Client: An aspartate sits between an isoleucine and an arginine on a helix of my target, a ribonuclease A-domain protein from the perch family, Percidae. I have a nanobody directed at that surface.

The target sequence: MKISIFAGVLLISLCQQSSGFFGLFEDADKKFATKYIMASNQCTQVMIDRGFAVVDKHTCKPEKTFVKATVDEARAVCAGRGSGVSKENFKLVECKLDPAHNKPPNCEYTVEEVEKKILVTCDRDKKPTEFQIQE

The starting nanobody: EVQLVESGGGVVQPGGSLRLSCAASGFYFNFRFMSWVRQAPGKGPEWVSAISPNGGNTYYADSVKGRFTISRDNSKNTLYLQMNSLRPEDTALYYCAKDLGDYIGEELEISSQGTLVTVSS

Here is the predicted structure of the unmutated complex.
């Protein structure tokens, strides 16, 4: 995590950055849910609403995978061990950029559903921070 | 290219209120999380608040929860921060920031000089 500063040169030279992320997100569960959890299959709307769709003025994000689960279900994978592989399959939604609508600001996404185990990365408080599809 | 221009800073007594504005241009404003970041004298940057592209989700640092309200007007490409119940420790340069990462707070772009808020008795 970092803050990129272009016009605020004095800010950079004044910083004793404390170790990163303290205070930016006091609710790790909300961060994980925003980054990885999808309640619906509305890929285009979710990609736009969460700020993933437009990478820059010329580029739509090509794909992103979400899990259809609650934060509690993801945390259960973390229980007891930190990072771990889920015992059950999870329903996953792969949002893939539609070639017909692949130019900003018109980034649209198709929905592909799969069911696979997930590997969840957990912090020291056993809260989920990242996930990957387990093949 | 990307331009972010803050306004609304000033000197205010403890308990007072200020409203900051940030005019944005050069990017698709309504597609980005936007944040407020502040830097007090002699300290590093501190993330203050963030808002989702459509304004439906807001996020606050613990130090400002219940006192500050972030908002945006996508028709005017403008970000706001309403600051109430101001304290001396809120004294800082305030910057608006464009989120560059997959998720809020992972990478923020500041391309401005900020607006100074001074809270003193």
């Amino acid at each position: 995590m970092k803050i990129s500063i272009f016009a605020g040169v004095l800010l950079i030279s004044l910083c004793q950055q404390s170790s990163g992320f303290f205070g930016l997100f006091e609710d790790a569960d909300k961060k994980f849910a925003t980054k990885y959890i999808m309640a619906s299959n509305q890929c285009t709307q979710v990609m736009i609403d969460r700020g993933f769709a437009v990478v820059d003025k010329h580029t739509c994000k090509p794909e992103k995978t979400f899990v259809k689960a609650t934060v509690d279900e993801a945390r259960a994978v973390c229980a007891g061990r930190g990072s771990g592989v889920s015992k059950e399959n999870f329903k996953l939604v792969e949002c893939k950029l539609d070639p017909a609508h692949n130019k900003p600001p018109n980034c649209e996404y198709t929905v592909e559903e799969v069911e696979k185990k997930i590997l969840v990365t957990c912090d020291r408080d056993k809260k989920p921070t990242e996930f990957q599809i387990q093949e | 290219e990307v331009q972010l221009v803050e306004s609304g800073g000033g000197v205010v007594q403890p308990g007072g209120s200020l409203r900051l504005s940030c005019a944005a241009s050069g990017f698709y404003f309504n597609f980005r999380f936007m944040s407020w970041v502040r830097q007090a004298p002699g300290k590093g940057p501190e993330w203050v608040s963030a808002i989702s592209p459509n304004g439906g989700n807001t996020y606050y640092a613990d130090s400002v929860k219940g006192r500050f309200t972030i908002s945006r007007d996508n028709s005017k490409n403008t970000l706001y921060l309403q600051m109430n119940s101001l304290r001396p420790e809120d004294t800082a340069l305030y910057y608006c920031a464009k989120d560059l990462g997959d998720y809020i707070g992972e990478e923020l772009e500041i391309s401005s000089q900020g607006t100074l808020v001074t809270v003193s008795s």

Consultant: That is target Asp49, numbering each chain sequentially rather than by an antibody scheme. Binder Pro53 rests against it and binder Asn54 hydrogen-bonds to it. Every structure and effect on binding here is computed, so take each as a plausible guess and not a measurement.

Client: With that design as the baseline, what does G26A do at the start of CDR1?

Consultant: It is predicted to weaken binding greatly. Binder Gly26 only grazes target Lys57, yet the mutant has no reliable placement on the target. So faint a contact does not explain the loss; perhaps the loop needs glycine's backbone freedom.

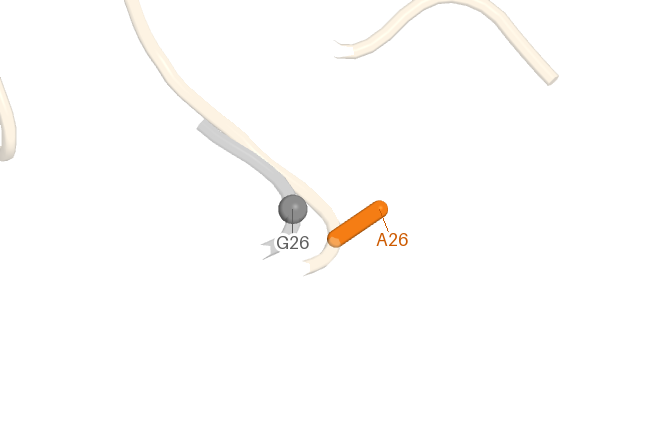
G26A is shown with the old side chain gray and the new orange; target residues, blue in close-ups, are too distant to appear here. Here and below, any dashes link polar atoms that lie close in one sampled model; only those that persist from model to model count as bonds in the text.

Client: What about N54R+L108A, in CDR2 and CDR3?

Consultant: The pair is predicted to strengthen binding and becomes the baseline. Binder Arg54 replaces the hydrogen bond to target Asp49 with a salt bridge, while position 108 has no lasting contact before or after. The nanobody shifts, moving its Tyr59 from target Lys30 to Phe25. The charge pairing looks sensible, but neither change can be credited alone.

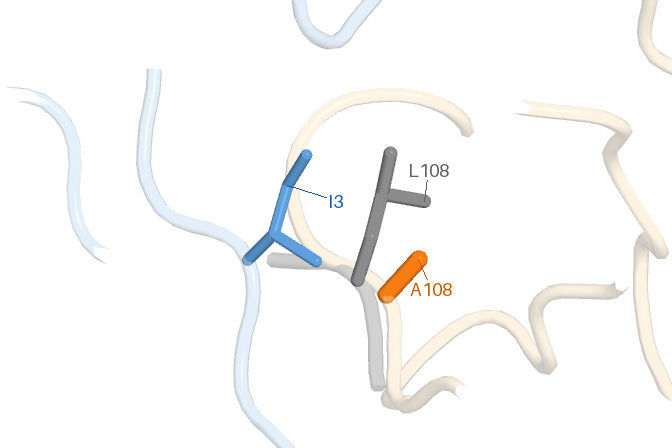
L108A is shown with target Ile3.

Client: And E106W, in CDR3?

Consultant: It is predicted to diminish binding. In the baseline, binder Glu106 lies against target Lys31 and forms a salt bridge with it. Tryptophan only skims target Gly20, Phe21, Phe22 and Phe25 in a shifted pose, probably a poor exchange for a charge pair.

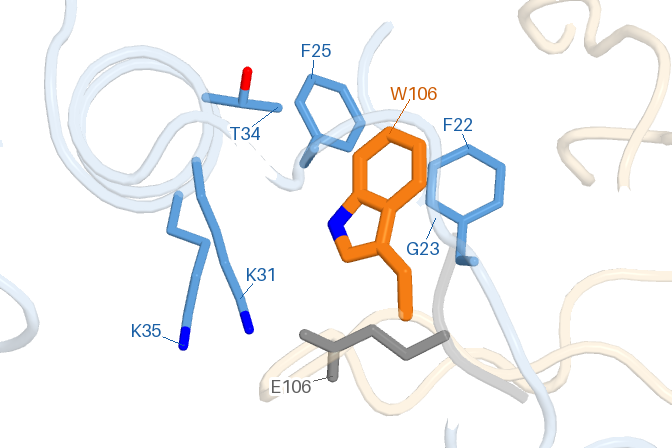
E106W is shown with target Phe22, Phe25, Lys31 and their neighbors.

Client: How does R54N+E106F compare with the baseline?

Consultant: This mutant is predicted to destabilize the complex. The salt bridges to target Asp49 and Lys31 both go, leaving binder Asn54 just brushing Asp49 and Phe106 just brushing target Phe21. Binder Ile104 also leaves target Phe52. The cost cannot be divided between the changes.

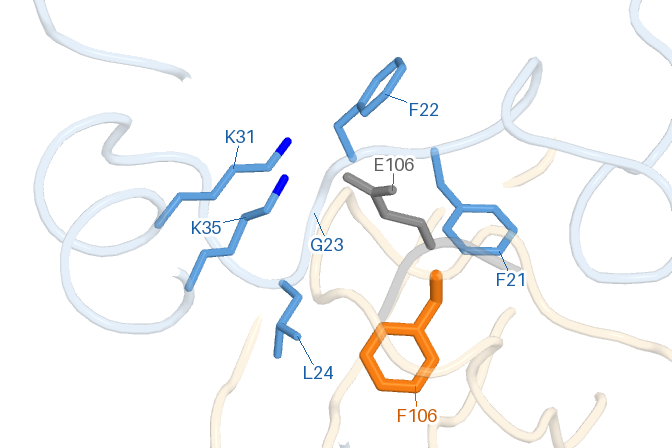
E106F is shown with target residues including Phe21, Lys31 and Lys35.

Client: And P53G+R54N, both in CDR2?

Consultant: Together they are predicted to weaken binding severely. Baseline Pro53 and Arg54 both engage target Asp49, whereas the mutant has no dependable pose. Trading rigid proline for flexible glycine may loosen the turn that faces the helix.

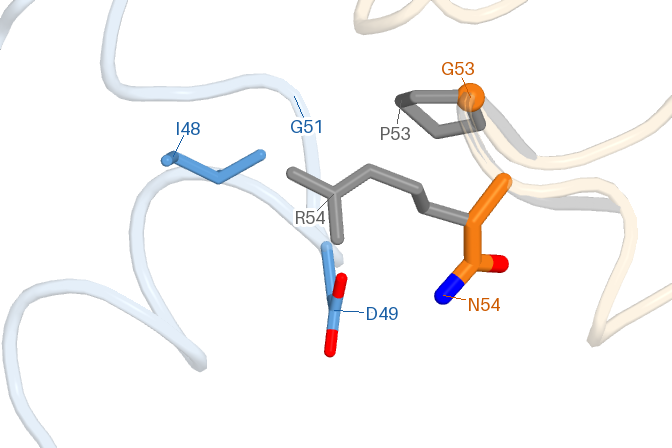
P53G+R54N is laid onto the earlier pose, beside target Ile48, Asp49 and Gly51.

Client: What happens with E106D+E109R in CDR3?

Consultant: That is predicted to diminish binding. Binder Asp106 keeps the negative charge but loses the bridge to target Lys31, possibly because it is shorter than glutamate. Position 109 reverses its charge and moves from target Val9 to Lys2, which could also contribute.

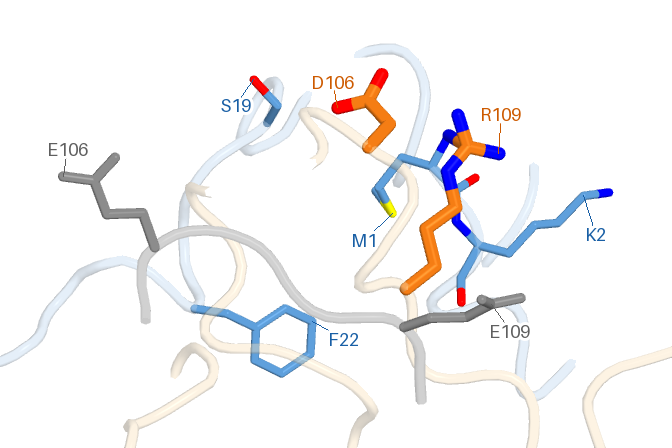
E106D+E109R is shown with the old binder laid onto the new pose, near target Met1, Lys2, Ser19 and Phe22.

Client: What of F31H, in CDR1?

Consultant: Histidine there is predicted to destabilize the complex. It meets the same target residues as phenylalanine, Ile48, Val54 and Pro105, although the pose shifts. All are nonpolar, so the smaller, more polar ring presumably suits them less well.

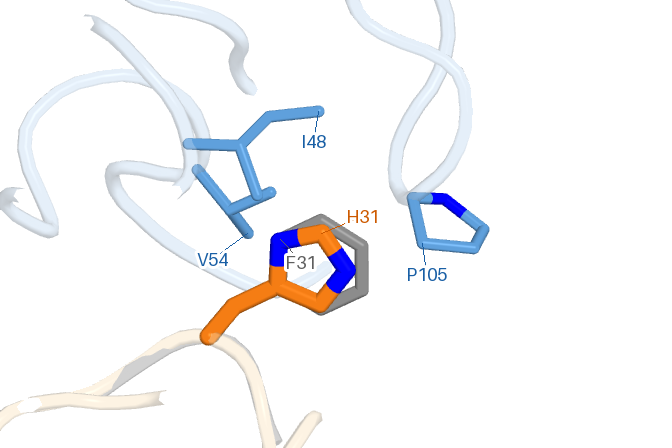
F31H is shown with target Ile48, Val54 and Pro105.

Client: How about F33Y+R54K?

Consultant: It is predicted to diminish binding sharply. In the baseline, binder Phe33 leans on target Arg50 and binder Arg54 pairs with Asp49; the mutant cannot be placed with confidence. Both changes look conservative, but the added hydroxyl or lysine's different geometry may fit this helix poorly.

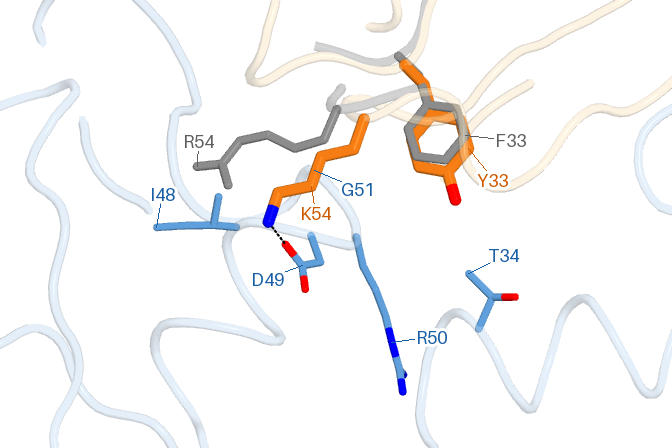
F33Y+R54K is shown with target Thr34 and Ile48 through Gly51.

Client: And N57I, late in CDR2?

Consultant: This change is predicted to boost binding and joins the baseline. Binder Asn57 has no steady partner, and Ile57 only lightly touches target Lys30 and Thr34. However, the pose adjusts: binder Pro53 gains target Arg50 and Gly51, and the backbone of binder Thr58 hydrogen-bonds to Lys30, though binder Ile104 leaves target Phe52. The benefit may come from reseating CDR2.

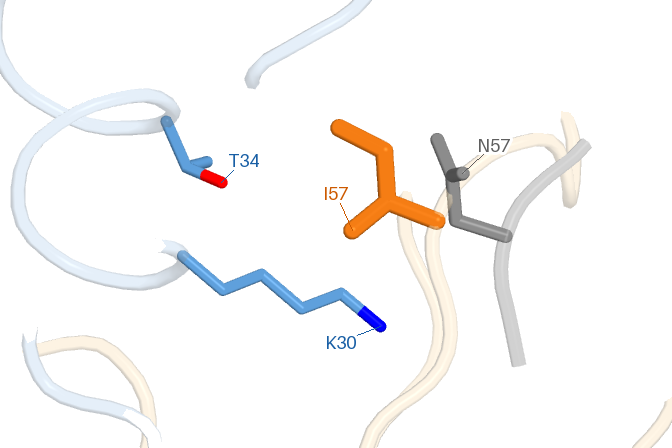
N57I is shown with target Lys30 and Thr34.

Client: What does A50I do, just before CDR2?

Consultant: It is predicted to destabilize the complex greatly. Binder Ala50 sits against target Phe25, but isoleucine keeps no steady contact. Binder Pro53 loses target Arg50 and Gly51, and binder Arg54 loses its packing on Asp49. The branched side chain probably needs more room than this pose offers.

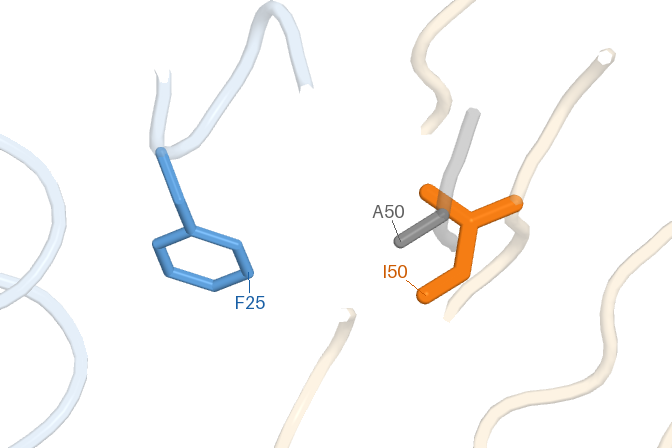
A50I is shown with target Phe25.

Client: And P53G by itself?

Consultant: Alone, it is predicted to weaken binding drastically. Binder Pro53 lies across target Asp49, Arg50 and Gly51, and with glycine no trustworthy pose emerges. This isolates the proline, whose ring likely provides both a compact packing surface and a constrained turn.

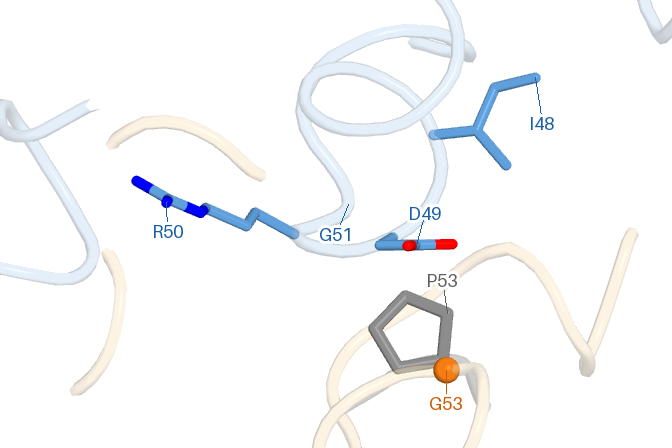
P53G is shown with target Ile48, Asp49, Arg50 and Gly51.

Client: What about Y28M+P53S, across CDR1 and CDR2?

Consultant: This pair is predicted to diminish binding. Binder Met28 keeps target Pro104 and Pro105 but loses tyrosine's contacts with Val54 and Lys57. Binder Ser53 hydrogen-bonds to the target backbone at Ile48 and Asp49, while the Arg54 salt bridge disappears. The new bonds apparently do not repay the losses.

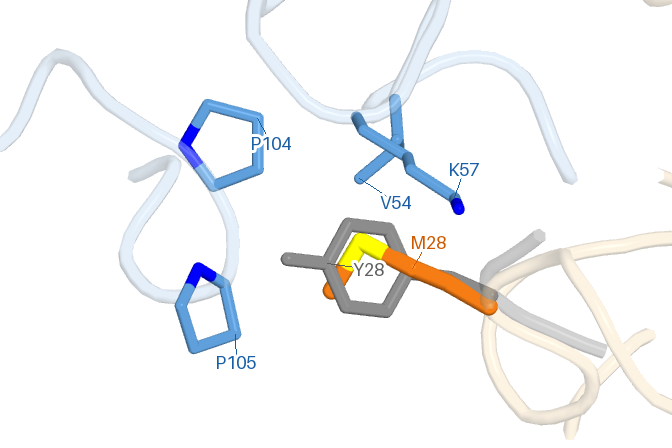
Y28M is shown with target Val54, Lys57, Pro104 and Pro105.

Client: How does S52H+E109Y fare?

Consultant: It is predicted to destabilize the complex severely. Binder Ser52 grazes target Asp49, and binder Glu109 grazes target Phe6, Ala7 and Leu11; the mutant has no convincing placement. Crowding by a new ring is possible, but these light contacts do not settle the cause.

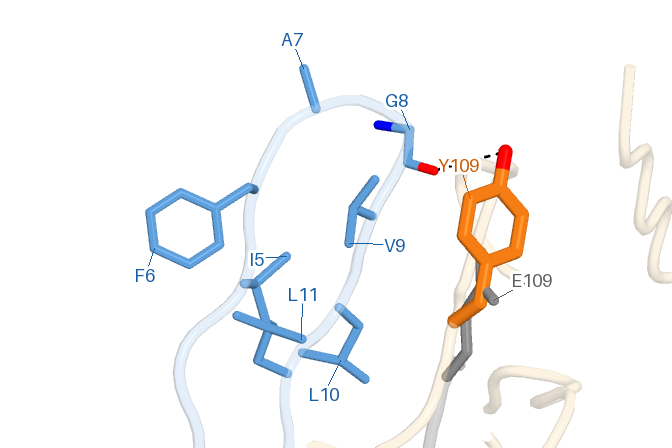
E109Y is shown with target Ile5 through Leu11.

Client: And F33M+A108G?

Consultant: These changes are predicted to weaken binding greatly. Binder Phe33 rests on target Thr34 and Arg50, and methionine holds neither. Position 108 loses a faint touch on target Leu11, and binder Glu106 switches from target Lys31 to Lys61. A flat ring may brace this pose better than a flexible chain, though glycine could share the blame.

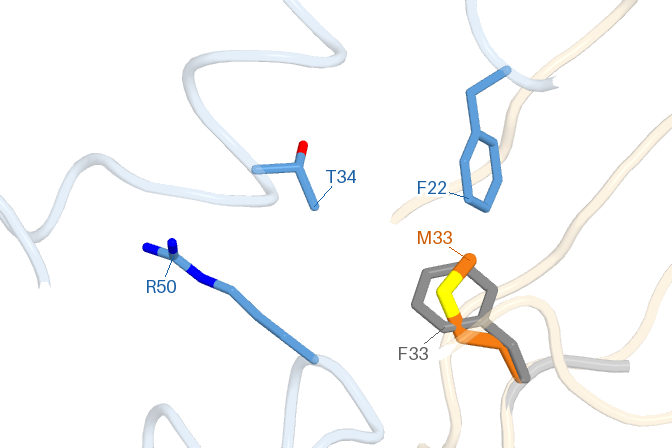
F33M is shown with target Phe22, Thr34 and Arg50.

Client: What follows from Y59G+G105Q, just past CDR2 and within CDR3?

Consultant: Predicted binding is about unchanged, so the baseline stays. Binder Tyr59 contacts target Phe25 and Lys30 and hydrogen-bonds to Thr34, whereas glycine merely brushes Leu24. Position 105 trades a light touch on target Phe25 for one on Phe21. Binder Phe31 and Phe33 gain contacts in the shifted pose, which may compensate.

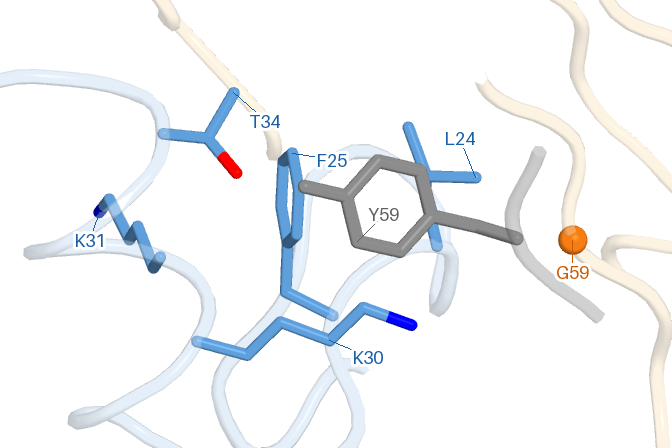
Y59G is shown with target Leu24, Phe25, Lys30, Lys31 and Thr34.

Client: What about P53K?

Consultant: Lysine is predicted to diminish binding steeply. Proline's fit against target Asp49, Arg50 and Gly51 gives way to no reliable pose. A positive charge might seem to suit the aspartate, but compact shape appears to matter more here.

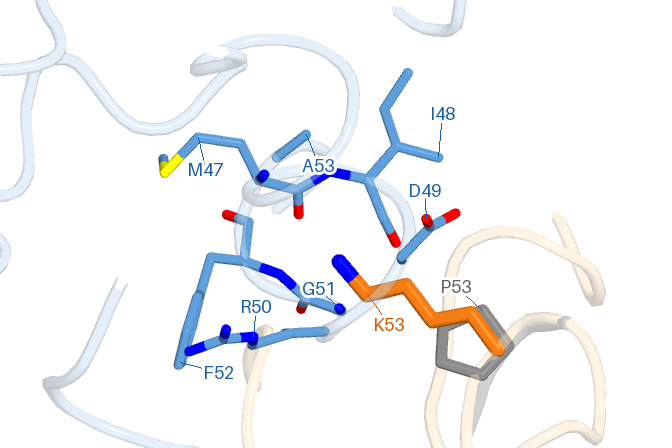
P53K is laid onto the earlier pose, beside target Met47 through Ala53.

Client: And R54N+T58I?

Consultant: This mutant is predicted to stabilize the complex and becomes the baseline. Binder Asn54 gives up the salt bridge and only grazes target Asp49, while Ile58 keeps the backbone hydrogen bond to target Lys30. Binder Tyr59 leaves target Phe25 for Asp27, binder Lys65 forms a salt bridge with that aspartate, and binder Glu106 gains a backbone bond to target Leu14. The Asp49 bridge thus seems dispensable here, though neither change is isolated.

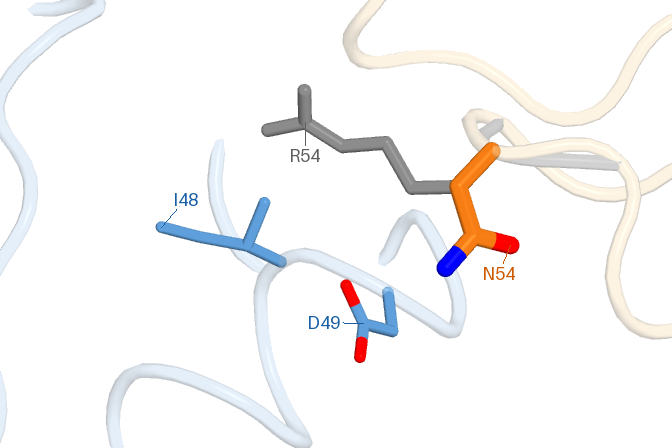
R54N is shown with target Ile48 and Asp49.

Client: What does F33Q+P53Y do?

Consultant: It is predicted to weaken binding severely. Baseline Phe33 and Pro53 both press on target Arg50 and nearby residues, and the mutant has no credible pose. A polar chain replaces one ring and a bulky aromatic replaces the other, so either could spoil the fit.

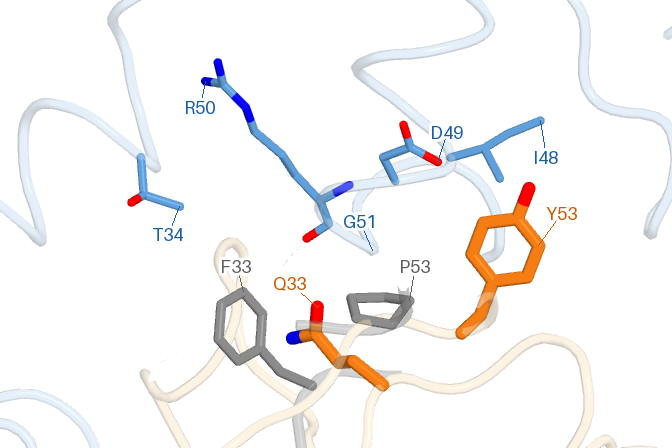
F33Q+P53Y is shown with target Thr34 and Ile48 through Gly51.

Client: Which design ranks highest overall?

Consultant: The one carrying N57I+T58I+L108A, with position 54 back to asparagine. It is predicted to bind far better than the start, with a confidently modelled interface.

Its sequence: EVQLVESGGGVVQPGGSLRLSCAASGFYFNFRFMSWVRQAPGKGPEWVSAISPNGGIIYYADSVKGRFTISRDNSKNTLYLQMNSLRPEDTALYYCAKDLGDYIGEEAEISSQGTLVTVSS

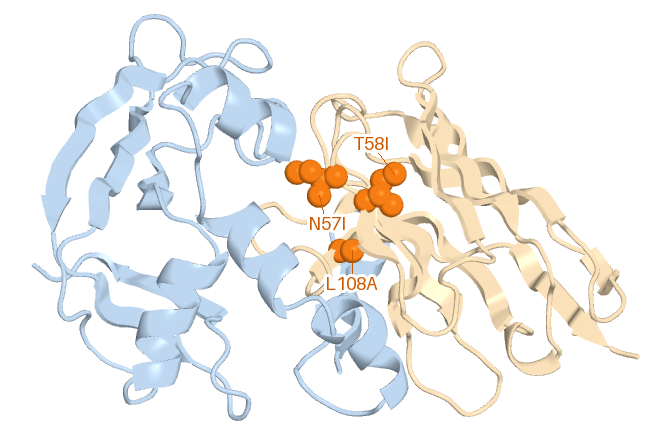
The whole final complex is shown with the target pale blue, the binder pale orange and side chains that differ from the start as orange spheres.

Client: So what does this target want from a binder?

Consultant: The predictions favor close packing around the target's Asp49 helix, with proline at binder position 53 and phenylalanine at 31 against target Ile48, Val54 and Pro105. They also favor binder Phe33 and Tyr28, though that evidence comes from paired changes. Position 54 need not be charged.

Along the target's Lys30 helix, they favor isoleucines at binder positions 57 and 58, and a glutamate at 106 that reaches target Lys31. In the final model, binder Asp102 also pairs with target Lys61 and Lys64, while the backbones of binder Ala108 and Ile110 bond to the target strand at Ile12 and Leu10.

They favor keeping binder Gly26 and Ala50 small. They argue against replacing Pro53, making position 31 polar, or giving up the glutamate at 106 for an aromatic ring.